Biochemist: The target is a DUF3060 domain-containing protein from Mycolicibacterium: MAAAGVIALPLALTVGMPGAAAKNGDTHVTGQGIEQTLDCNNSTLFVNGTDIHVNALGTCWAVTVQGSSNVVVADNVINDITVYGYDQTVFYKNGDPLLVDRGRELQMTNQIARVPA

The starting binder is this nanobody, numbered sequentially along the chain: QVQLVESGGGLVQAGGSLRLSCAASGRDSSILAMGWFRQAPGKEREFVAAILLIGGKTYYADSVKGRFTISRDNAKNTVYLQMNSLKPEDTAVYYCAASTLLTFYYRAERVAYWGQGTQVTVSS

Predicted complex (target, then binder):
Amino acid sequence: MAAAGVIALPLALTVGMPGAAAKNGDTHVTGQGIEQTLDCNNSTLFVNGTDIHVNALGTCWAVTVQGSSNVVVADNVINDITVYGYDQTVFYKNGDPLLVDRGRELQMTNQIARVPA
Amino acid sequence: QVQLVESGGGLVQAGGSLRLSCAASGRDSSILAMGWFRQAPGKEREFVAAILLIGGKTYYADSVKGRFTISRDNAKNTVYLQMNSLKPEDTAVYYCAASTLLTFYYRAERVAYWGQGTQVTVSS
Repeated sequence: MAAAGVIALPLALTVGMPGAAAKNGDTHVTGQGIEQTLDCNNSTLFVNGTDIHVNALGTCWAVTVQGSSNVVVADNVINDITVYGYDQTVFYKNGDPLLVDRGRELQMTNQIARVPA
Repeated sequence: QVQLVESGGGLVQAGGSLRLSCAASGRDSSILAMGWFRQAPGKEREFVAAILLIGGKTYYADSVKGRFTISRDNAKNTVYLQMNSLKPEDTAVYYCAASTLLTFYYRAERVAYWGQGTQVTVSS
């Protein structure tokens, strides 16, 4: 108890983790008809365009997709997945992100789903 | 290394149905999609249908939409192509394909593994 951070969890836990995992900048994929495999490295992944396909390895802090007909397959997403536009697809294997589909209110069809690894 | 083995081809009359199977043996964890291409005599190999191995999103060539259905048995690592309302212009050798790219279905050059092909002949 006292040795374990004196009323607190181990010091390593409190030093590196100020409540929630911190993001590591931004990763942008922008264009048309692009396919890319990338390591998210705890960044926020922004996908903006049309017919973009991303295989996002590692951990994404967040995923934001804007445009149409984009597909993201992510290993792990921490904070949120936010989709604007239509015909967007985001599959994630792990994490418990907040899911936000801004296209649904306009009767636009998007898909955000946790899927098996 | 992956080997793809197609089955289910044959001769069928126009309006009929066939179901193709593609069994994948071996493992390559970098494979992201599987699907089907076809090649008629004197023509380039053309995309027919694809399915993403993660999430199961499907894609079809315009010429087969509404008539063909691609599906996958995750437990057996097998992909199927259900072909309904077959037409003489569907006559071709059908090739199973697997790729390490999500968009391989746009271009045959993006296919990492091909099957040997199975003949489908649709008589009028």

Structural biologist: Nothing here comes from an assay; the structures and all effects on binding are computed predictions.

Biochemist: Is L32A, in the binder's CDR1, expected to increase affinity for the target?

Structural biologist: No, a decrease is expected. L32 rests against the target's N55, and with alanine there the binder has no reliable predicted placement. A lone methyl group is probably too short to fill that space. The leucine stays.

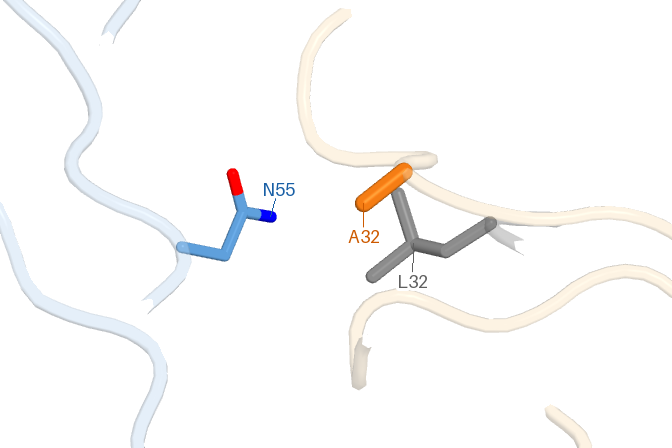
Close-up of L32A beside the target's N55, with the old side chain in gray, the new one in orange and target residues in blue. Only one of the repeated predictions is pictured each time, with dashes for its possible hydrogen bonds; only those that persist from model to model count as bonds in the text.

Biochemist: I'm worried L101Y, in CDR3, might wreck binding. Should I be?

Structural biologist: No, it is predicted to enhance binding greatly, making this the best design so far. Tyrosine lies against the target's E35, as leucine does, but the surroundings shift. The binder's Y59 now meets the target's H53, and its R110 forms a salt bridge with E35. Meanwhile its T103 stops packing against E35 and its Y105 loses a hydrogen bond to H53. The broad ring may settle the loop into a better arrangement.

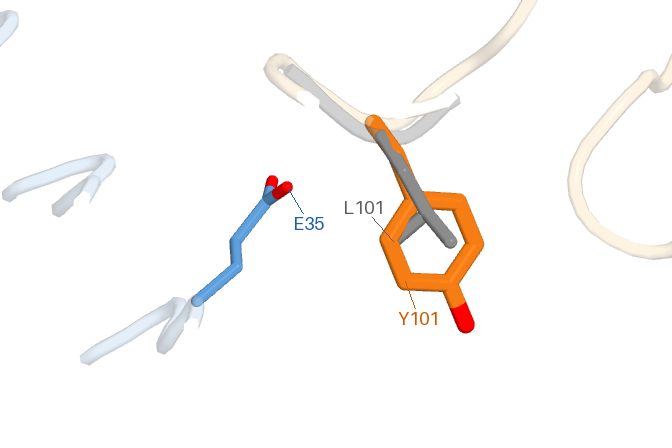
Close-up of L101Y with the target's E35.

Biochemist: With Y101 in place, is Y101L/R110Y/A112D something I'd regret ordering?

Structural biologist: Probably; predicted binding gets far worse, and no dependable complex emerges. These CDR3 mutations undo the tyrosine, remove the arginine that pairs with the target's E35, and add an acid at a position with no stable contact. A more negative loop may suit that glutamate poorly, but the effects can't be separated. None is kept.

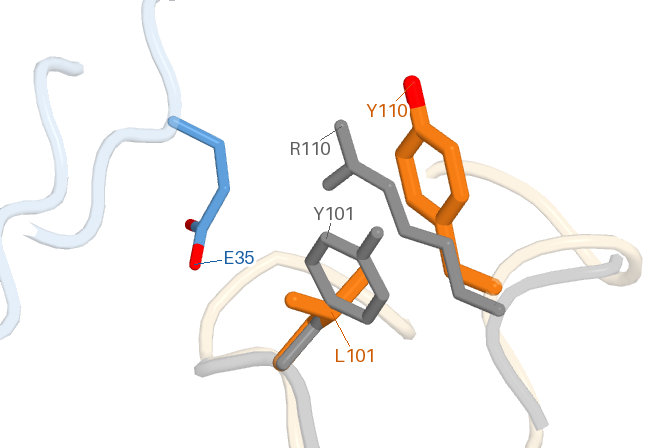
Close-up of Y101L/R110Y with the target's E35.

Biochemist: How would you classify binding after Y106K in CDR3: increased, decreased or unchanged?

Structural biologist: Increased, by prediction, so K106 joins Y101 in the best design so far. Although Y106 hydrogen-bonds to the target's D51 in the starting design, neither tyrosine nor lysine holds a consistent contact in this comparison. A positive charge might suit that acidic neighborhood, but the contacts don't explain the gain.

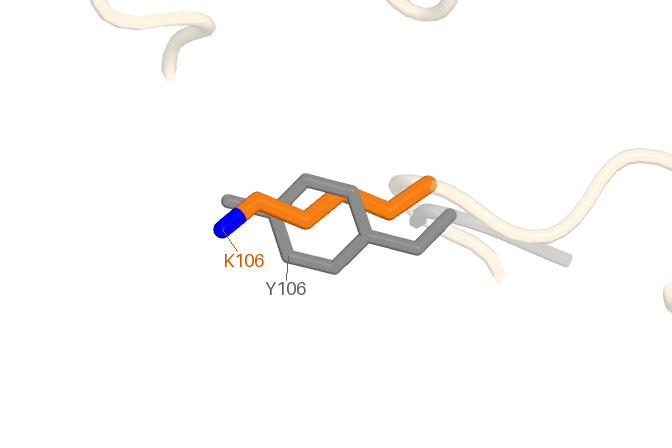
Close-up of Y106K, with no target residue near enough to be drawn.

Biochemist: Should I expect L52Y, in CDR2, to raise affinity?

Structural biologist: No, a large drop is expected. L52 only grazes the target's V71. Tyrosine sits more fully against it and hydrogen-bonds to the target's H53, but the binder's L102 loses its packing with the target's N55 and V73. The larger ring seems to gain its contacts at the expense of more useful ones, so L52 stays.

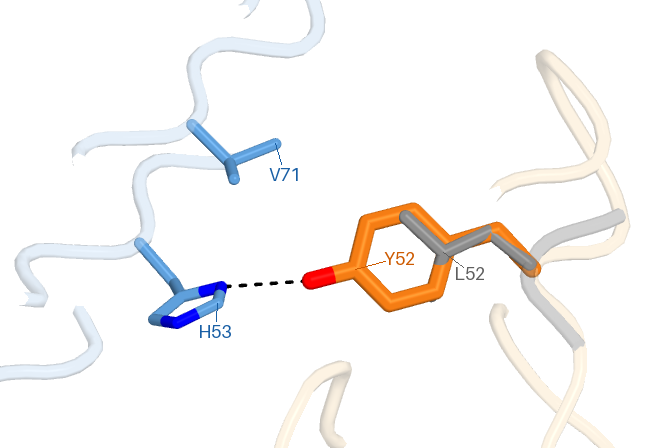
Close-up of L52Y with the target's H53 and V71.

Biochemist: Should I worry that I54L/Y105I/R110Q might ruin binding?

Structural biologist: Yes, binding is predicted to worsen sharply, with no convincing bound arrangement. Beforehand, I54 in CDR2 leans on the target's V73 and K93, while in CDR3 Y105 brushes the target's D51 and H53 and R110 pairs with its E35. Neutral glutamine can't preserve that salt bridge, though the altered shapes at 54 and 105 could matter too. The variant is dropped.

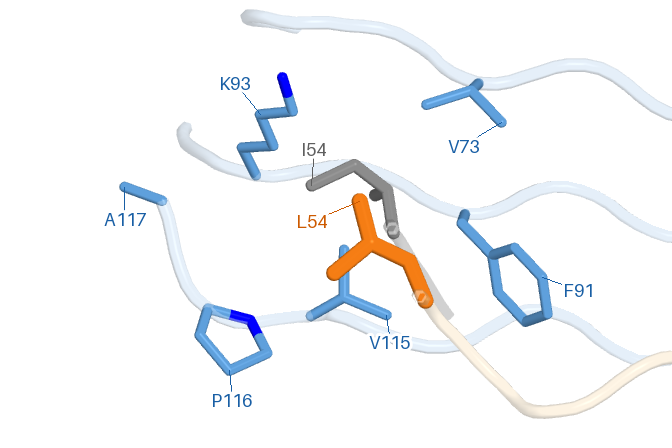
Close-up of I54L with target residues including V73, K93 and V115.

Biochemist: Would I regret ordering G55E/Y101R/Y105T?

Structural biologist: Probably; computed binding is much weaker and the binder's placement is uncertain, so these aren't kept. G55 in CDR2 lightly touches the target's F91 and V115, a nonpolar spot where glutamate may fit badly. The variant also removes the Y101 ring from the target's E35 and shortens residue 105 beside the target's D51 and H53. Any of these could contribute.

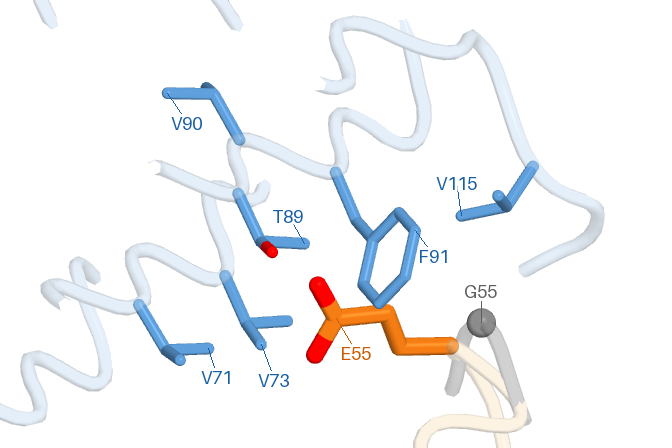
Close-up of G55E, with the variant laid onto the earlier design's pose, among target residues including F91 and V115.

Biochemist: Classify L32E for me: is binding increased, decreased or unchanged?

Structural biologist: Greatly decreased, in the prediction. Glutamate replaces leucine's packing against the target's N55 with a hydrogen bond to it. Taking a charged group partly out of water is costly, and that bond may not repay the cost. L32 remains.

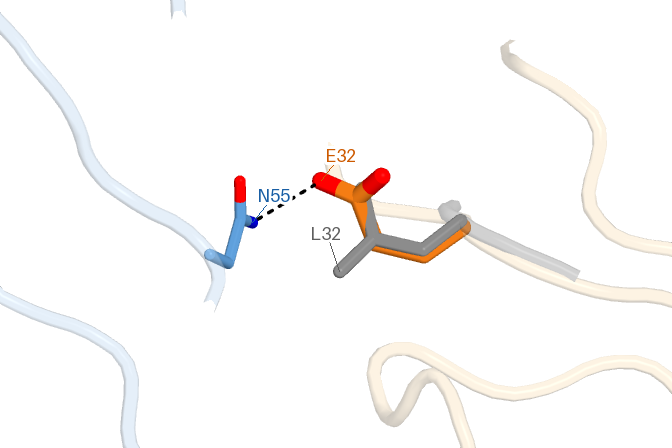
Close-up of L32E with the target's N55.

Biochemist: Is L32I/I54F/K57R expected to increase affinity?

Structural biologist: No, a large decrease is expected, and there is no trustworthy complex to inspect. In the best design so far, L32 meets the target's N55, I54 meets its V73 and K93, and K57 in CDR2 lies along its V71 and F91. Each mutation preserves nonpolar character or charge while changing shape, which suggests a close fit matters somewhere among them. The earlier residues stay.

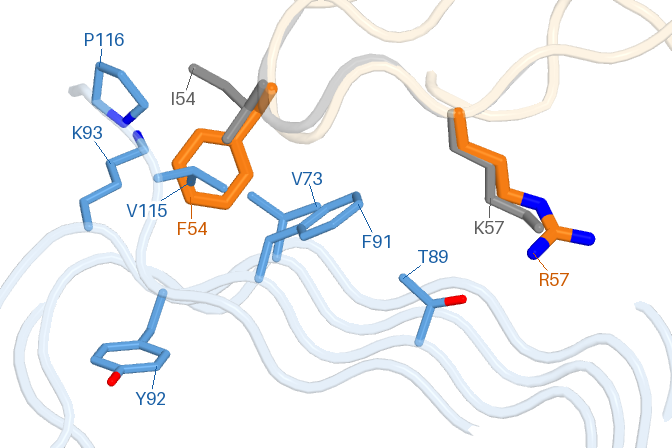
Close-up of I54F/K57R, with the variant laid onto the earlier design's pose, near target residues including V73, F91 and K93.

Biochemist: I'm worried G56T/T103S/Y105W might wreck binding. Should I be?

Structural biologist: No, it is predicted to improve binding, and it becomes the best design so far. In CDR2, G56 has no lasting contact, whereas threonine hydrogen-bonds to the target's Q111. In CDR3, S103 keeps what threonine offers: backbone and side-chain hydrogen bonding to the target's E35, and packing against its H53. W105 rests on H53, where tyrosine only skims that residue and the target's D51.

Elsewhere, the binder's I54 reaches the target's V115, and K106 hydrogen-bonds to the backbone of the target's D51. The binder's K57 leaves the target's V71 and gains a salt bridge with its D87. The benefit may be spread over both loops; no single mutation can take the credit.

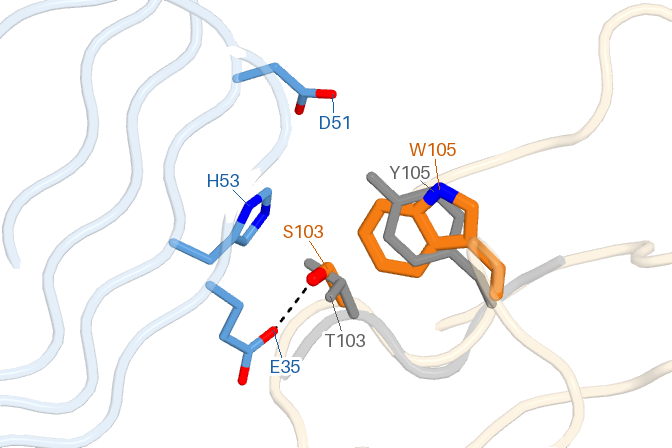
Close-up of T103S/Y105W with the target's E35, D51 and H53.

Biochemist: Is adding R107S something I'd regret, binding-wise?

Structural biologist: Not really; predicted binding is about the same. Neither arginine nor serine at this CDR3 position stays in contact with the target, which probably explains why the charge is dispensable. With no clear gain, R107 is retained.

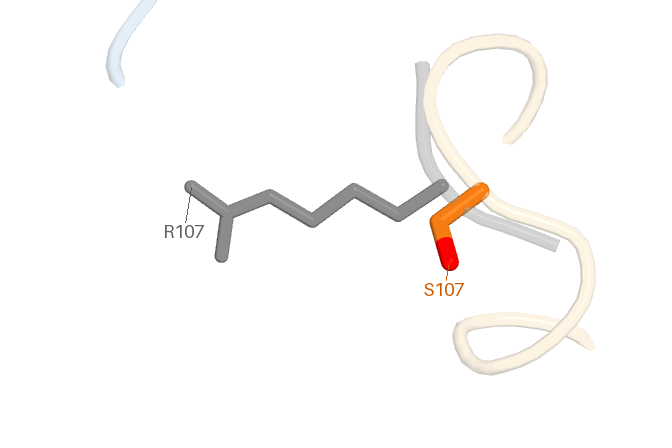
Close-up of R107S, with no target residue near enough to be drawn.

Biochemist: Does S103M leave binding increased, decreased or unchanged?

Structural biologist: Decreased, according to the prediction. Methionine keeps the backbone hydrogen bond to the target's E35 and touches its G33, I34 and H53, but lacks serine's hydroxyl for bonding to E35. The binder's W105 also comes off H53, and its K106 loses hydrogen bonds to the target's backbone at G33 and D51. The extra packing apparently doesn't make up for that, so S103 stays.

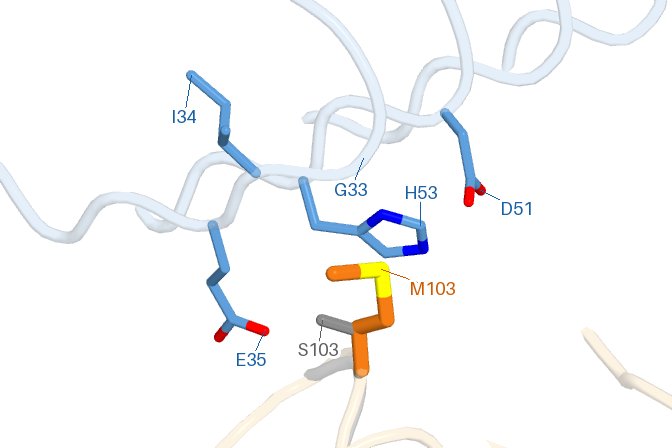
Close-up of S103M with the target's G33, I34, E35, D51 and H53.

Biochemist: Is L102Q, in CDR3, expected to strengthen binding?

Structural biologist: No, it is expected to weaken it greatly. L102 nestles among the target's E35, H53, N55 and V73, with a backbone hydrogen bond to E35. Glutamine keeps most of that and adds hydrogen bonds to the target's H53, N55 and V54 backbone, but loses V73. The binder also loses hydrogen bonds from T56 to the target's Q111 and from Y59 to H53, along with W105's packing. This site seems to prefer a nonpolar side chain despite its polar rim. L102 is kept.

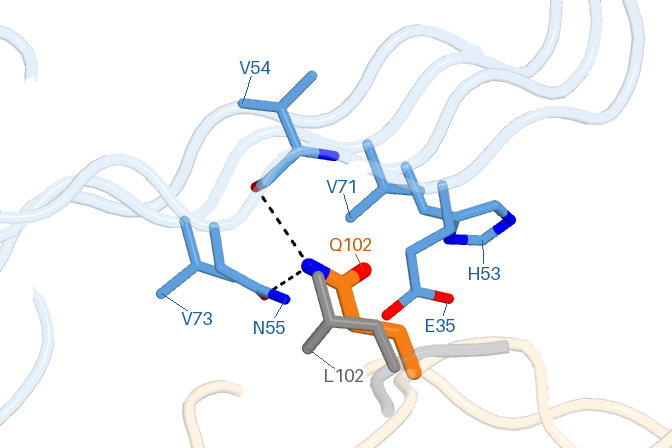
Close-up of L102Q with target residues including E35, H53, V54, N55 and V73.

Biochemist: Should I be nervous about T56S/Y59F/Y101F?

Structural biologist: Yes, binding is predicted to worsen, so it isn't carried forward. S56 only grazes the target's F91 and Q111, without threonine's hydrogen bond to Q111. Y59 in CDR2 both hydrogen-bonds to and presses against the target's H53, whereas phenylalanine, lacking the hydroxyl, just brushes that residue and the target's V71. F101 still lies against the target's E35. That points toward 56 and 59, though neither is changed alone.

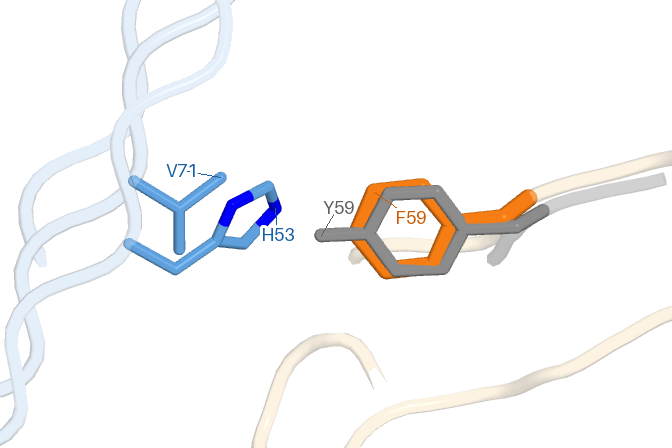
Close-up of Y59F with the target's H53 and V71.

Biochemist: Would L32F be an order I'd regret?

Structural biologist: Probably; modelled binding is far worse. Although larger than leucine, phenylalanine makes only glancing contact with the target's N55, and the binder's R110 loses its salt bridge to the target's E35. With alanine and glutamate also faring worse, this position appears to need leucine's size and shape as well as its nonpolar character. L32 stays.

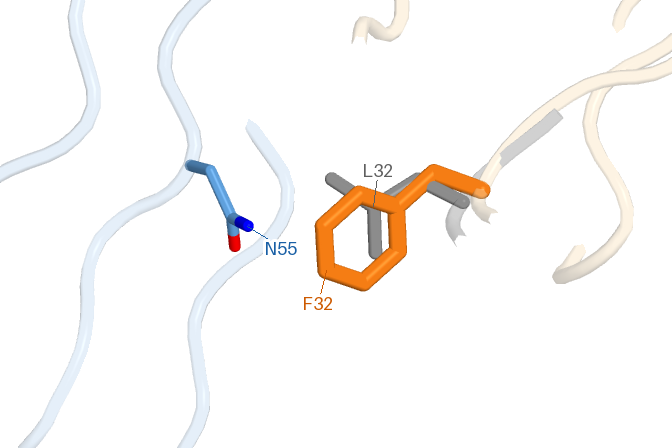
Close-up of L32F with the target's N55.

Biochemist: Classify the effect of L102W on binding: increased, decreased or unchanged?

Structural biologist: A steep decrease is predicted, and the binder finds no well-defined position on the target. Tryptophan is probably too bulky for the space leucine fills among the target's E35, H53, N55 and V73. Taken with glutamine, that suggests both size and polarity matter, and L102 remains.

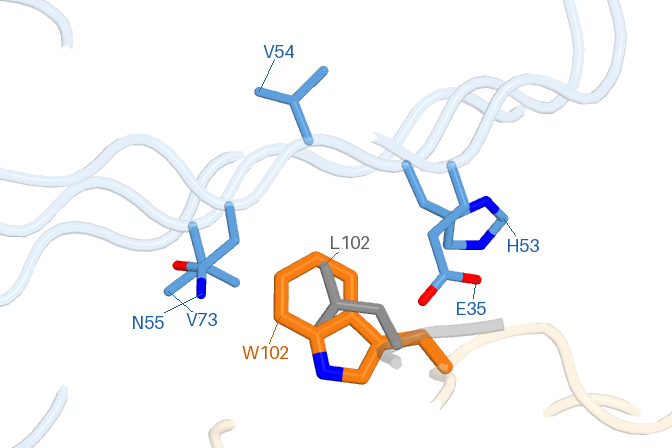
Close-up of L102W with the target's E35, H53, V54, N55 and V73.

Biochemist: Is S103Y expected to increase affinity?

Structural biologist: No, a large decrease is expected, with a complex too uncertain to read new contacts from. Serine tucks against the target's H53 while hydrogen-bonding to its E35. Tyrosine has a hydroxyl too, but at the far end of a large ring, presumably out of place for that bond. S103 is retained.

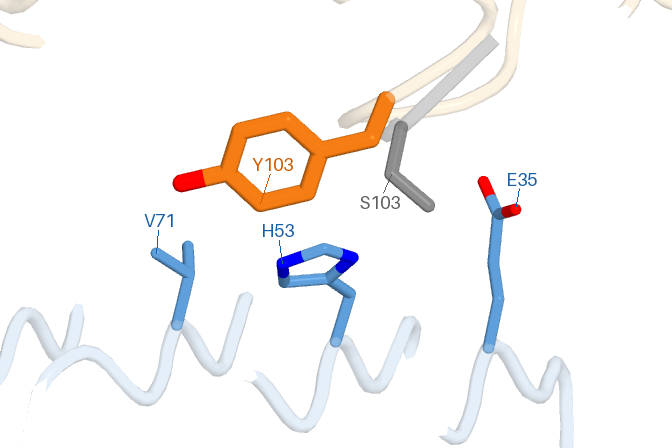
Close-up of S103Y with the target's E35, H53 and V71.

Biochemist: I'm worried K57T might spoil binding. Should I be?

Structural biologist: Yes, binding is predicted to become much worse. Lysine runs along the target's F91 and ends in a salt bridge with its D87. Short, neutral threonine scarcely reaches the target's T89 and F91, and the binder's Y59 also stops packing against the target's H53. Lysine's length and charge probably both help, so it stays.

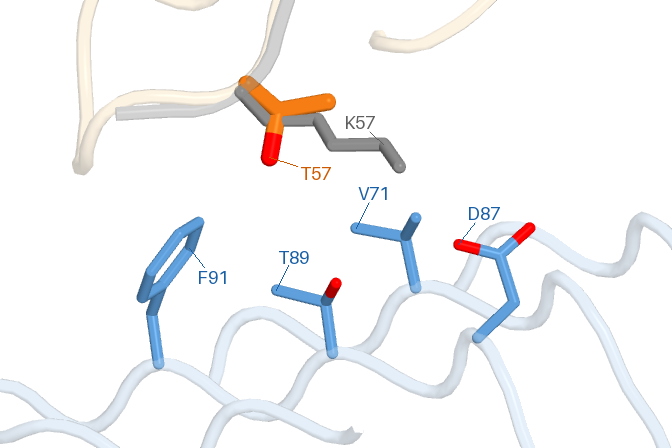
Close-up of K57T with the target's V71, D87, T89 and F91.

Biochemist: Which design comes out best overall?

Structural biologist: The one carrying G56T/L101Y/T103S/Y105W/Y106K. It is predicted to bind far better than the start, and its interface is modelled with confidence. Its sequence is: QVQLVESGGGLVQAGGSLRLSCAASGRDSSILAMGWFRQAPGKEREFVAAILLIGTKTYYADSVKGRFTISRDNAKNTVYLQMNSLKPEDTAVYYCAASTYLSFWKRAERVAYWGQGTQVTVSS

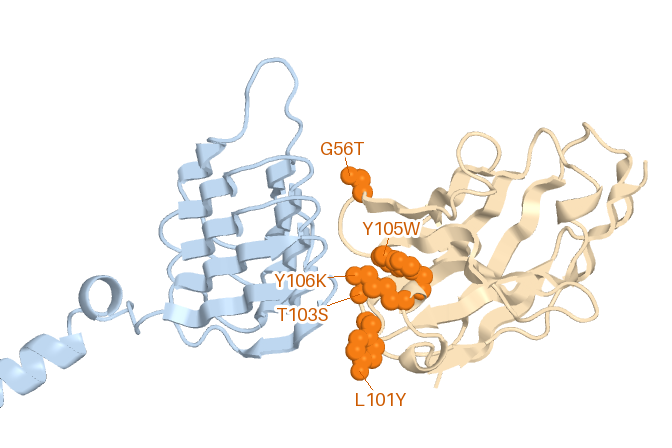
The whole final complex, with the target in pale blue, the binder in pale orange and the side chains that differ from the start as orange spheres.

Biochemist: So what does this target want from a binder?

Structural biologist: The predictions favor a CDR3 fitted closely around the target's strand residues E35 and H53. That means tyrosine over leucine at binder position 101, a medium-sized nonpolar leucine at 102, and a small hydroxyl residue, serine or threonine, at 103. The binder's Y59 and W105 add rings against H53, with Y59 also hydrogen-bonding to it. Alongside, L32 suits the target's N55, I54 covers the target's V73, K93 and V115, and T56 offers a hydroxyl to the target's Q111.

They also favor positive charges that can reach acidic partners: in the final complex, the binder's K57, K106 and R110 pair with the target's D87, D51 and E35, respectively. The preferences at binder positions 54, 56, 59, 105 and 110 are less certain, because those change only in combination.

They disfavor extra bulk at binder positions 32, 52, 102 and 103, shorter side chains at 32 and 57, and polar replacements for L32 or L102. A new hydrogen bond is not enough to recommend a mutation: L32E, L52Y and L102Q all gain hydrogen bonding while existing packing is lost, and all are predicted to bind far worse.